Designing a minibinder against a MarR family regulator

How do you cover a greasy patch that is hemmed in by charges? On this MarR family transcriptional regulator from Actinomycetota, the binding site is a mostly helical surface where leucines, valine and aromatic rings lie beside arginines and acidic groups. A binder has to shield the hydrocarbon from water without stranding the polar groups next to it. Every structure and every effect on binding described here comes from a prediction model, with no laboratory test behind it.

The target sequence: MPLEDLAPELLDFVERYIDQFASWDVLVYFHENPDAERRLSEVALEIGRRVSLIQPVVENLRDSGIVREEPNEADEPTYRYSAPAEFRVKMGAFIDATRDRTNRLAIVSKVLQKEARRL

The starting binder, 92 residues long: DEDIKEAIKDAIEYVWDMFQDDETDKEDLRKAIKFLIELLAIYFGRLGENNSSRIRRFLLKEIEEGIDNMDVRELRRLIRELIRIIIRIIRS

The binder presents its first two helices to the site. Each step makes one or more swaps in the incumbent, the best design so far, and is compared with it. Residues below belong to the binder unless marked as the target's.

Step 1. In terms of binding the target, A11M+K31R is predicted to make the binder far inferior to the incumbent. Ala11, on helix 1, rests against the target's Phe21, while Lys31, on helix 2, hydrogen bonds to the target's Thr102. The variant has no reliable docking geometry, so its contacts cannot be read. Methionine may need more room than the alanine site offers, but arginine could share the blame. The starting design stays.

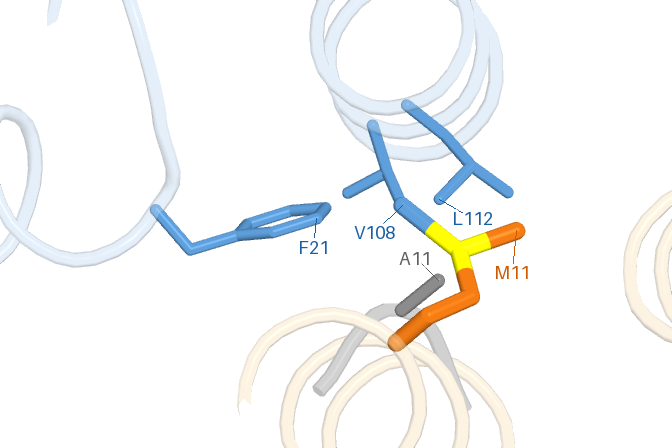
A11M near the target's Phe21, Val108 and Leu112, with the old side chain gray, the new one orange and target residues blue. Throughout, dashed lines are the polar contacts of just the one model drawn; some don't hold up in repeat predictions, and the text doesn't count them.

Step 2. If we introduce A11F+K31R+A32V, what we see is looser predicted binding, again without a dependable pose. Phenylalanine puts a whole ring where a methyl group met the target's Phe21, and valine enlarges Ala32, which only grazes the target's Leu105. Crowding at position 11 would fit both this step and the previous one. Both also carry K31R, however, so the causes cannot be separated. We keep the incumbent.

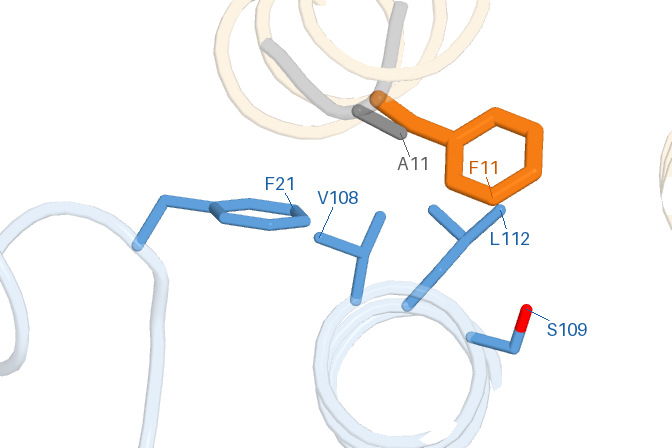
A11F with the target's Phe21, Val108, Ser109 and Leu112.

Step 3. The I8V+D10H+V15Y variant is built from the incumbent. Toward the target, it is predicted to be much the weaker binder, and it is dropped. These helix 1 swaps shorten Ile8 against the target's Leu112, remove the acid that pairs Asp10 with the target's Arg49, and put a large phenol where Val15 meets the target's Leu105 and Val108. The model cannot place the variant with confidence. A gap, a lost salt bridge and a clash are all plausible contributors.

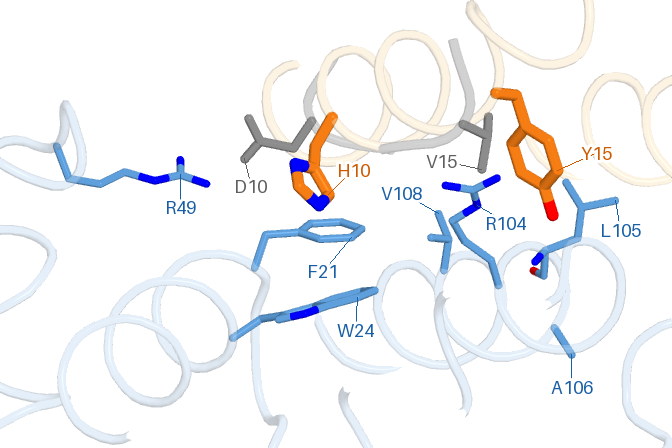
V15Y and D10H, laid onto the earlier design's pose, near the target's Phe21, Arg49, Leu105 and Val108.

Step 4. Next is I8W. Predicted verdict: a loss. Ile8 makes a compact aliphatic contact with the target's Leu112, and with tryptophan there, no convincing complex emerges. Because this swap comes alone, the result belongs to position 8. The broad, rigid indole probably fits poorly where isoleucine sat, since being hydrophobic does not guarantee the right shape. Ile8 stays.

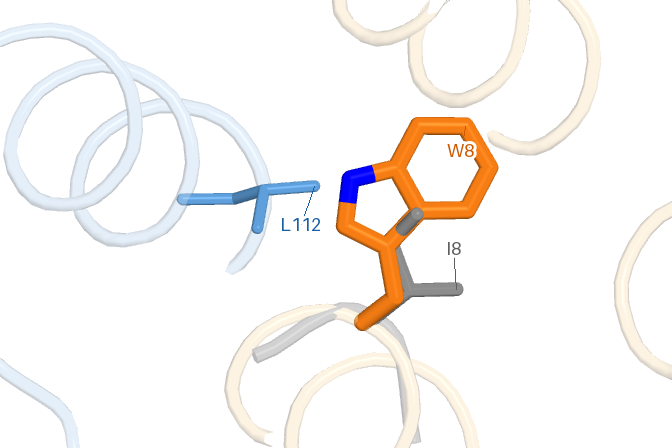
I8W beside the target's Leu112.

Step 5. Applied to the incumbent, I8V+F35D+R46V strongly disfavors predicted binding and leaves the pose uncertain. Phe35, on helix 2, covers the target's Leu105, Val108 and Ser109, where an aspartate would have to give up water to sit largely against hydrocarbon. Valine at 46 cannot reproduce arginine's side-chain hydrogen bonding to the backbone of the target's Ala116 and Leu119, and valine at 8 offers less to the target's Leu112. Any of these could hurt, and none is kept.

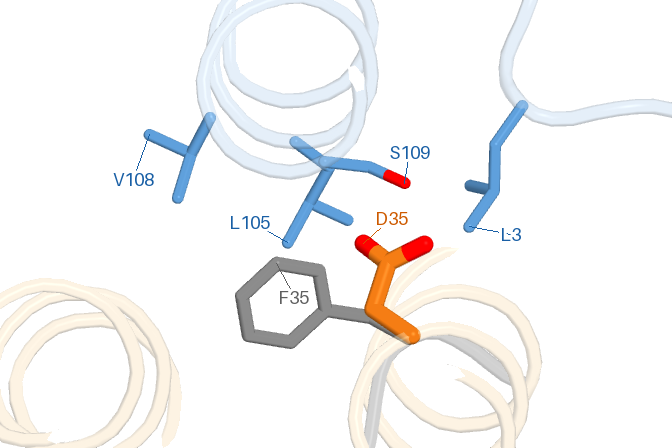
F35D, laid onto the earlier design's pose, with the target's Leu3, Leu105, Val108 and Ser109.

Step 6. M18R+E38K probably leaves the binder holding the target less tightly, according to the prediction, which finds no trustworthy pose. Met18 lies against the target's Arg101 and Leu105, so arginine there would bring like charges together. Glu38 accepts hydrogen bonds from the target's Ser109 and Gln113, a role that lysine's ammonium group cannot fill. Both explanations are inferences from the old contacts. The incumbent stands.

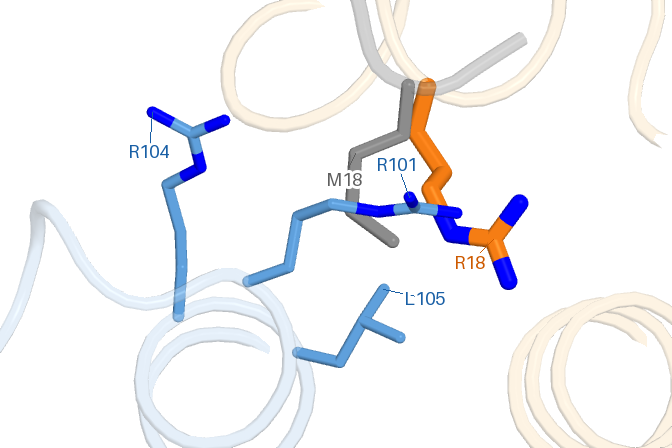
M18R among the target's Arg101, Arg104 and Leu105.

Step 7. As far as binding goes, I8T+Y14T+D21I is expected to make the binder inferior to the incumbent, and its placement is unresolved. Tyr14 spans the target's Phe21, Trp24 and Val108 and hydrogen bonds to the target's Asp25, a reach that threonine lacks. Threonine at 8 adds a hydroxyl beside the target's Leu112, while isoleucine in the loop at 21 removes a salt bridge to the target's Arg101. We cannot apportion the loss, and the variant is set aside.

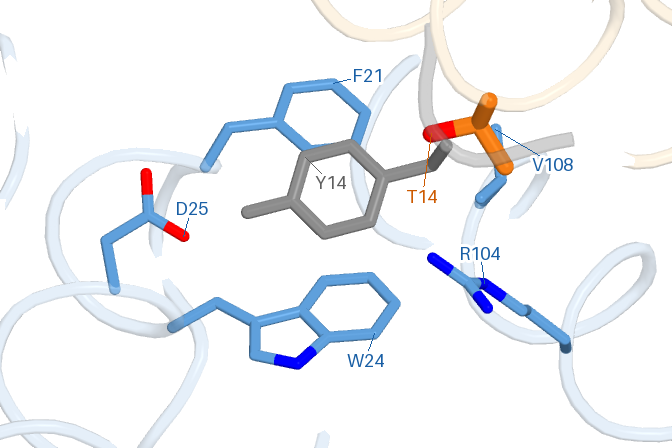
Y14T with the target's Phe21, Trp24, Asp25, Arg104 and Val108.

Step 8. Introduce F35N, and we see much looser predicted binding, with no well-defined complex. This lone swap trades the ring over the target's Leu105 and Val108 for a short amide. Asparagine is neutral, so a buried charge, one suspect in step 5, is not needed for a large loss here. The likelier issue is the missing nonpolar cover. Phe35 remains.

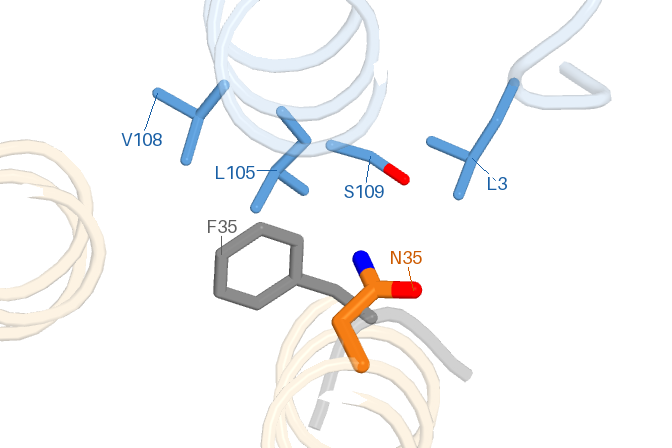
F35N facing the target's Leu3, Leu105, Val108 and Ser109.

Step 9. Built from the incumbent, the D10S+K31T+F35L variant is computed to bind about equally well. Leu35 reaches the same target residues as phenylalanine, suggesting that an aliphatic side chain can serve here. Ser10 hydrogen bonds to the target's Arg49, whose salt bridge passes to Glu6. Thr31 gives up the bond to the target's Thr102 and leans on the target's Leu105. Elsewhere, Ile8 loses the target's Leu112, and Ile42 replaces Arg46 in nestling against the target's Ala116. The trades appear to cancel, and the incumbent stays.

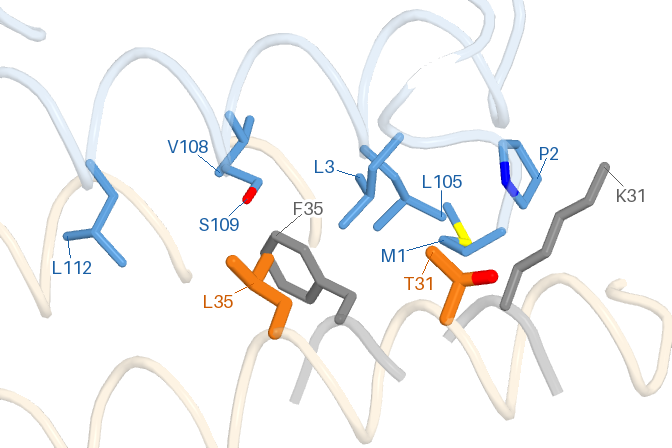
F35L and K31T with target residues including Leu3, Leu105, Val108 and Ser109.

Step 10. Now D21E+K31Q. Predicted verdict: a large gain. Where lysine bonded only to the target's Thr102, Gln31 hydrogen bonds to the target's Arg101 and Thr102 and lies against its Leu105. A neutral amide can both donate and accept hydrogen bonds, and it avoids placing positive charge beside an arginine. Glu21, meanwhile, loses aspartate's salt bridge and has no lasting target contact. Asp28 adds a backbone hydrogen bond with the target's Arg101, and Phe35 picks up the target's Leu3. The contacts point toward glutamine, but neither swap is tested alone. Both enter the new incumbent.

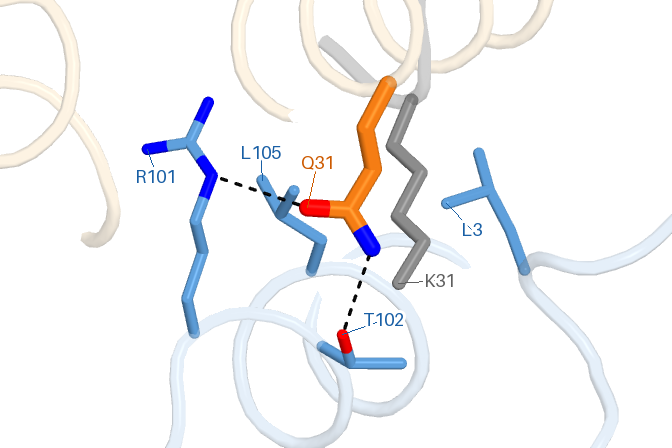
K31Q with the target's Leu3, Arg101, Thr102 and Leu105.

Step 11. Applied to the new incumbent, D17T+A32Y is predicted to disfavor binding. Thr17 cannot keep aspartate's salt bridge to the target's Arg104, and Tyr32, for all its bulk, merely brushes the target's Leu105. Phe19 and Thr24 gain contact with the target's Arg101, but Asp28 and Gln31 lose their hydrogen bonds to it, and Met18 slips off the target's Leu105. The new contacts seem a poor exchange for the old, and neither swap is kept.

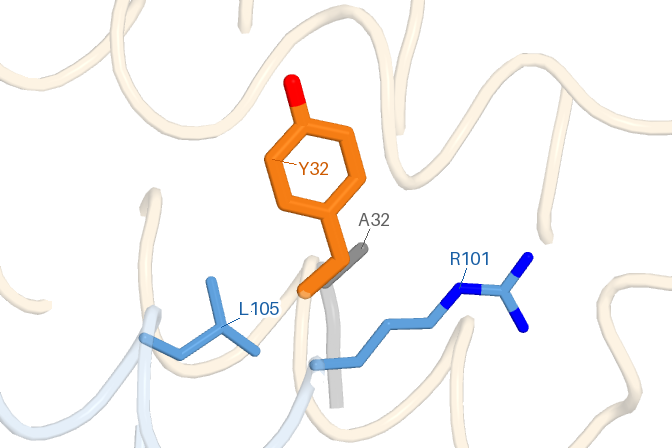
A32Y near the target's Arg101 and Leu105.

Step 12. With K34P+E38D, the binder is expected to hold the target less tightly. Asp38 is a methylene shorter than glutamate and no longer hydrogen bonds to the target's Gln113. Pro34, like lysine before it, only skims the target's N-terminus, but proline lacks a backbone NH and may distort helix 2. That would fit the loss of the hydrogen bonds from Asp28 and Gln31 to the target's Arg101. Glu21 gains a salt bridge to that arginine, apparently too little to compensate. The incumbent is unchanged.

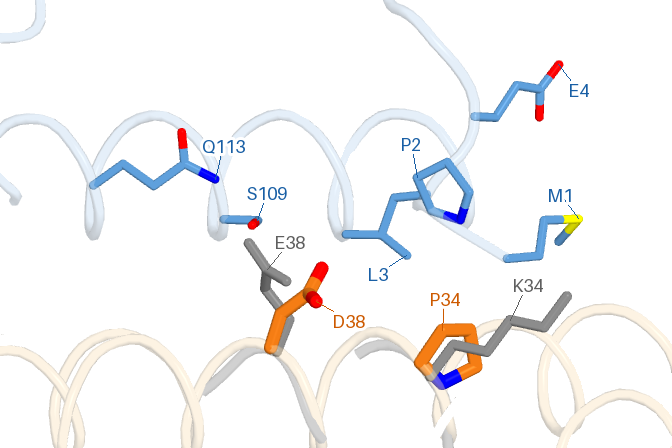
E38D and K34P with target residues including Met1, Leu3, Ser109 and Gln113.

Step 13. For binding the target, D10S+D28E+F35W is modelled as far inferior to the incumbent, with no secure pose. Serine removes Asp10's charge pairing with the target's Arg49, although it was tolerated in different company in step 9. Glutamate lengthens Asp28, which sits closely against the target's Arg101. Tryptophan may overfill the space Phe35 occupies by the target's Leu3, Leu105 and Val108. Excess size is a reasonable but unproven explanation, and the variant is discarded.

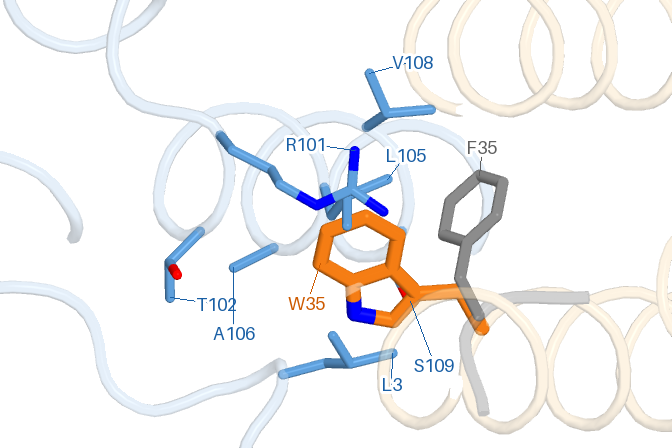
F35W, laid onto the earlier design's pose, with target residues including Leu3, Leu105, Val108 and Ser109.

Step 14. If we introduce M18L, we see tighter predicted binding. Leu18 touches the target's Arg101, Arg104 and Leu105, just as methionine did, so the contacts alone do not explain the gain. Leucine is less flexible and well suited to a helix, and it may settle more readily against the target's leucine and the hydrocarbon stems of its arginines. This swap earns the credit on its own and is carried forward.

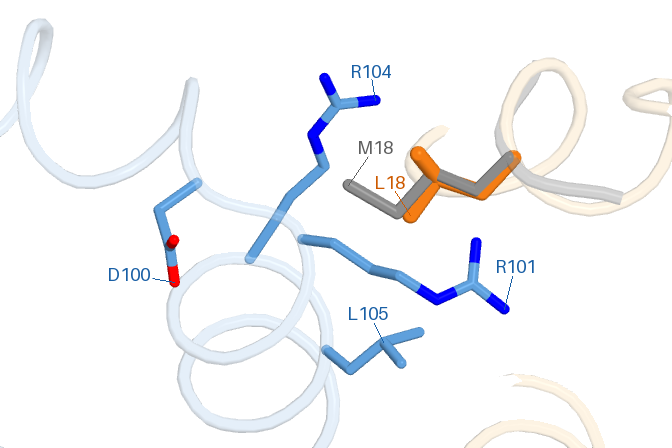
M18L with the target's Asp100, Arg101, Arg104 and Leu105.

Step 15. The Y14N+D17Q variant, made from that incumbent, is predicted to be a far weaker binder. Asn14 still meets the target's Trp24 and Val108 and gains hydrogen bonding to its Arg104, but loses its Phe21 and Asp25. Gln17 drops the salt bridge to the target's Arg104 and finds no stable replacement. Gln31 also lets go of the target's Arg101 and Leu105. As in step 11, removing Asp17 accompanies a loss, though another swap again clouds the cause. The incumbent stays.

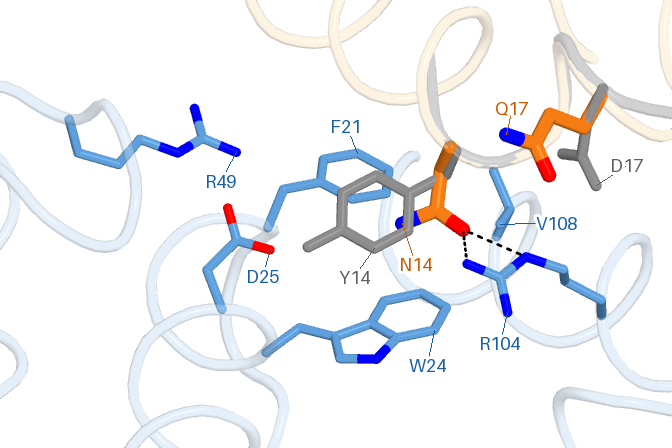
Y14N and D17Q with target residues including Phe21, Trp24, Asp25 and Arg104.

Step 16. Next comes A7S+Y14Q+E81R. Predicted verdict: a gain. Ser7 keeps alanine's contact with the target's Glu115 and adds a hydrogen bond to it. Gln14 gives up tyrosine's bond to the target's Asp25 but still spans its Phe21, Trp24 and Val108, and makes a backbone hydrogen bond with its Arg104. Reach may therefore matter more than aromaticity here, which would fit the shorter threonine and asparagine tried earlier. Position 81, on helix 4, has no steady target contact before or after. No swap is isolated, and all three go forward.

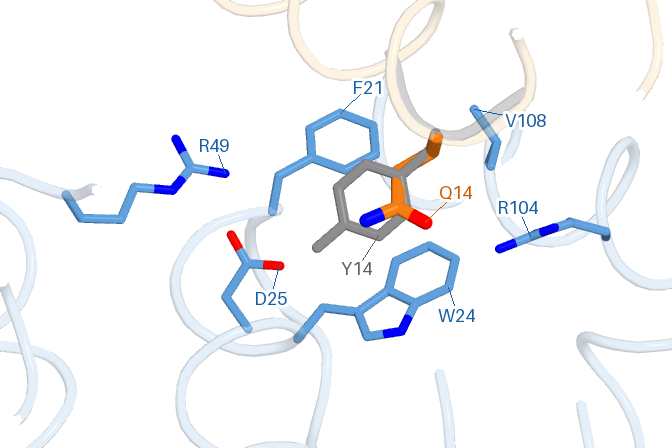
Y14Q with target residues including Phe21, Trp24, Arg104 and Val108.

Step 17. Applied to this incumbent, F35N heavily disfavors predicted binding. Phe35 still covers the target's Leu105 and Val108, and asparagine again leaves the model unable to settle on a complex. The improvements made elsewhere evidently cannot make up for a small polar group on this hydrophobic patch. Phenylalanine is retained.

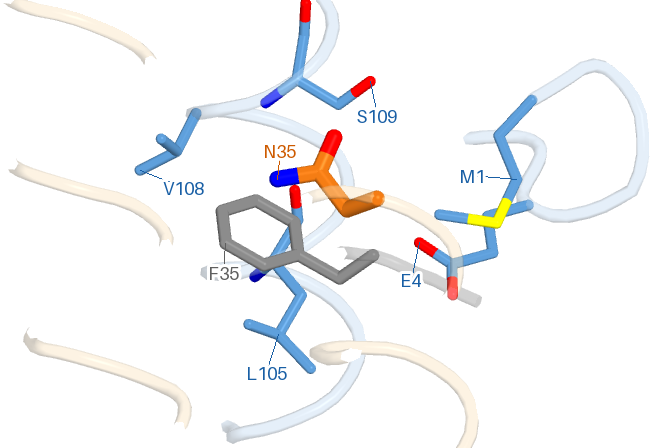
F35N, laid onto the earlier design's pose, with target residues including Leu105, Val108 and Ser109.

Step 18. G45R+R73A probably leaves the binder holding the target about as tightly, by the model's estimate. Position 45 is on helix 2 and position 73 on helix 4, and neither has a persistent target contact with the old side chain or the new. Moving a positive charge between such sites seems to matter little, and the incumbent stays.

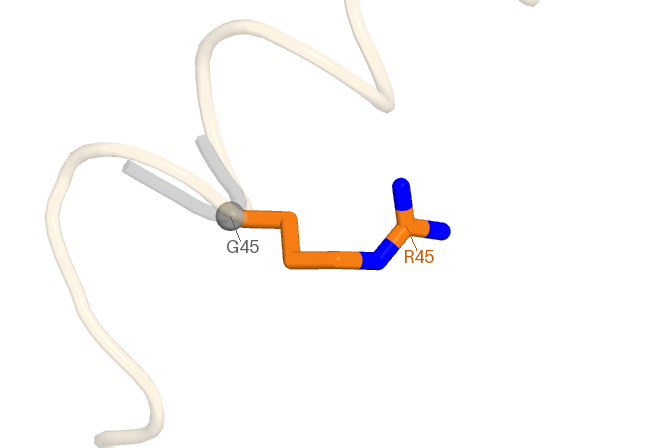
G45R, with no target residue close enough to be drawn.

The best design overall is the one from step 16, carrying A7S+Y14Q+M18L+D21E+K31Q+E81R. It is predicted to bind far better than the start, and its interface is modelled with confidence.

Its sequence: DEDIKESIKDAIEQVWDLFQEDETDKEDLRQAIKFLIELLAIYFGRLGENNSSRIRRFLLKEIEEGIDNMDVRELRRLIRRLIRIIIRIIRS

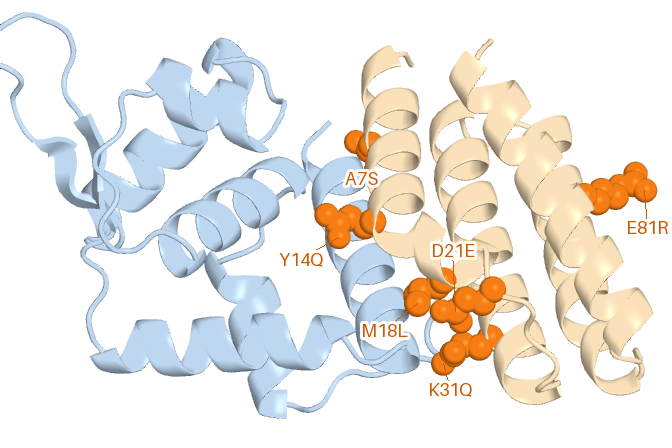
The final complex, with the target pale blue, the binder pale orange and the side chains that differ from the start as orange spheres.

What does this target want? The predictions favor well-fitted nonpolar cover over its Leu105, Val108 and Leu112. On the binder, that means phenylalanine at 35 (leucine is tolerated in one combination), leucine at 18 and isoleucine at 8, supported by Val15, Leu39 and Ile42. These preferences are firmest at 35, 18 and 8, where swaps were tested alone. Against the target's Phe21, the favored design keeps a small Ala11 and a side chain at 14 long enough to reach the target's Trp24 and Val108 too.

Around that core, the predictions favor matched polar partners, though the evidence comes from combined swaps. Gln31 and Asp28 engage the target's Arg101, Asp17 pairs with its Arg104, Asp10 with its Arg49, Ser7 with its Glu115, and Glu38 with its Ser109 and Gln113. Arg46 reaches the backbone of the target's Leu119. The models argue most clearly against a small polar residue at 35 and tryptophan at 8. More tentatively, they disfavor extra bulk at 11 or 15, positive charge beside the target's arginines, removing Asp17, shortening Glu38 and putting proline in helix 2.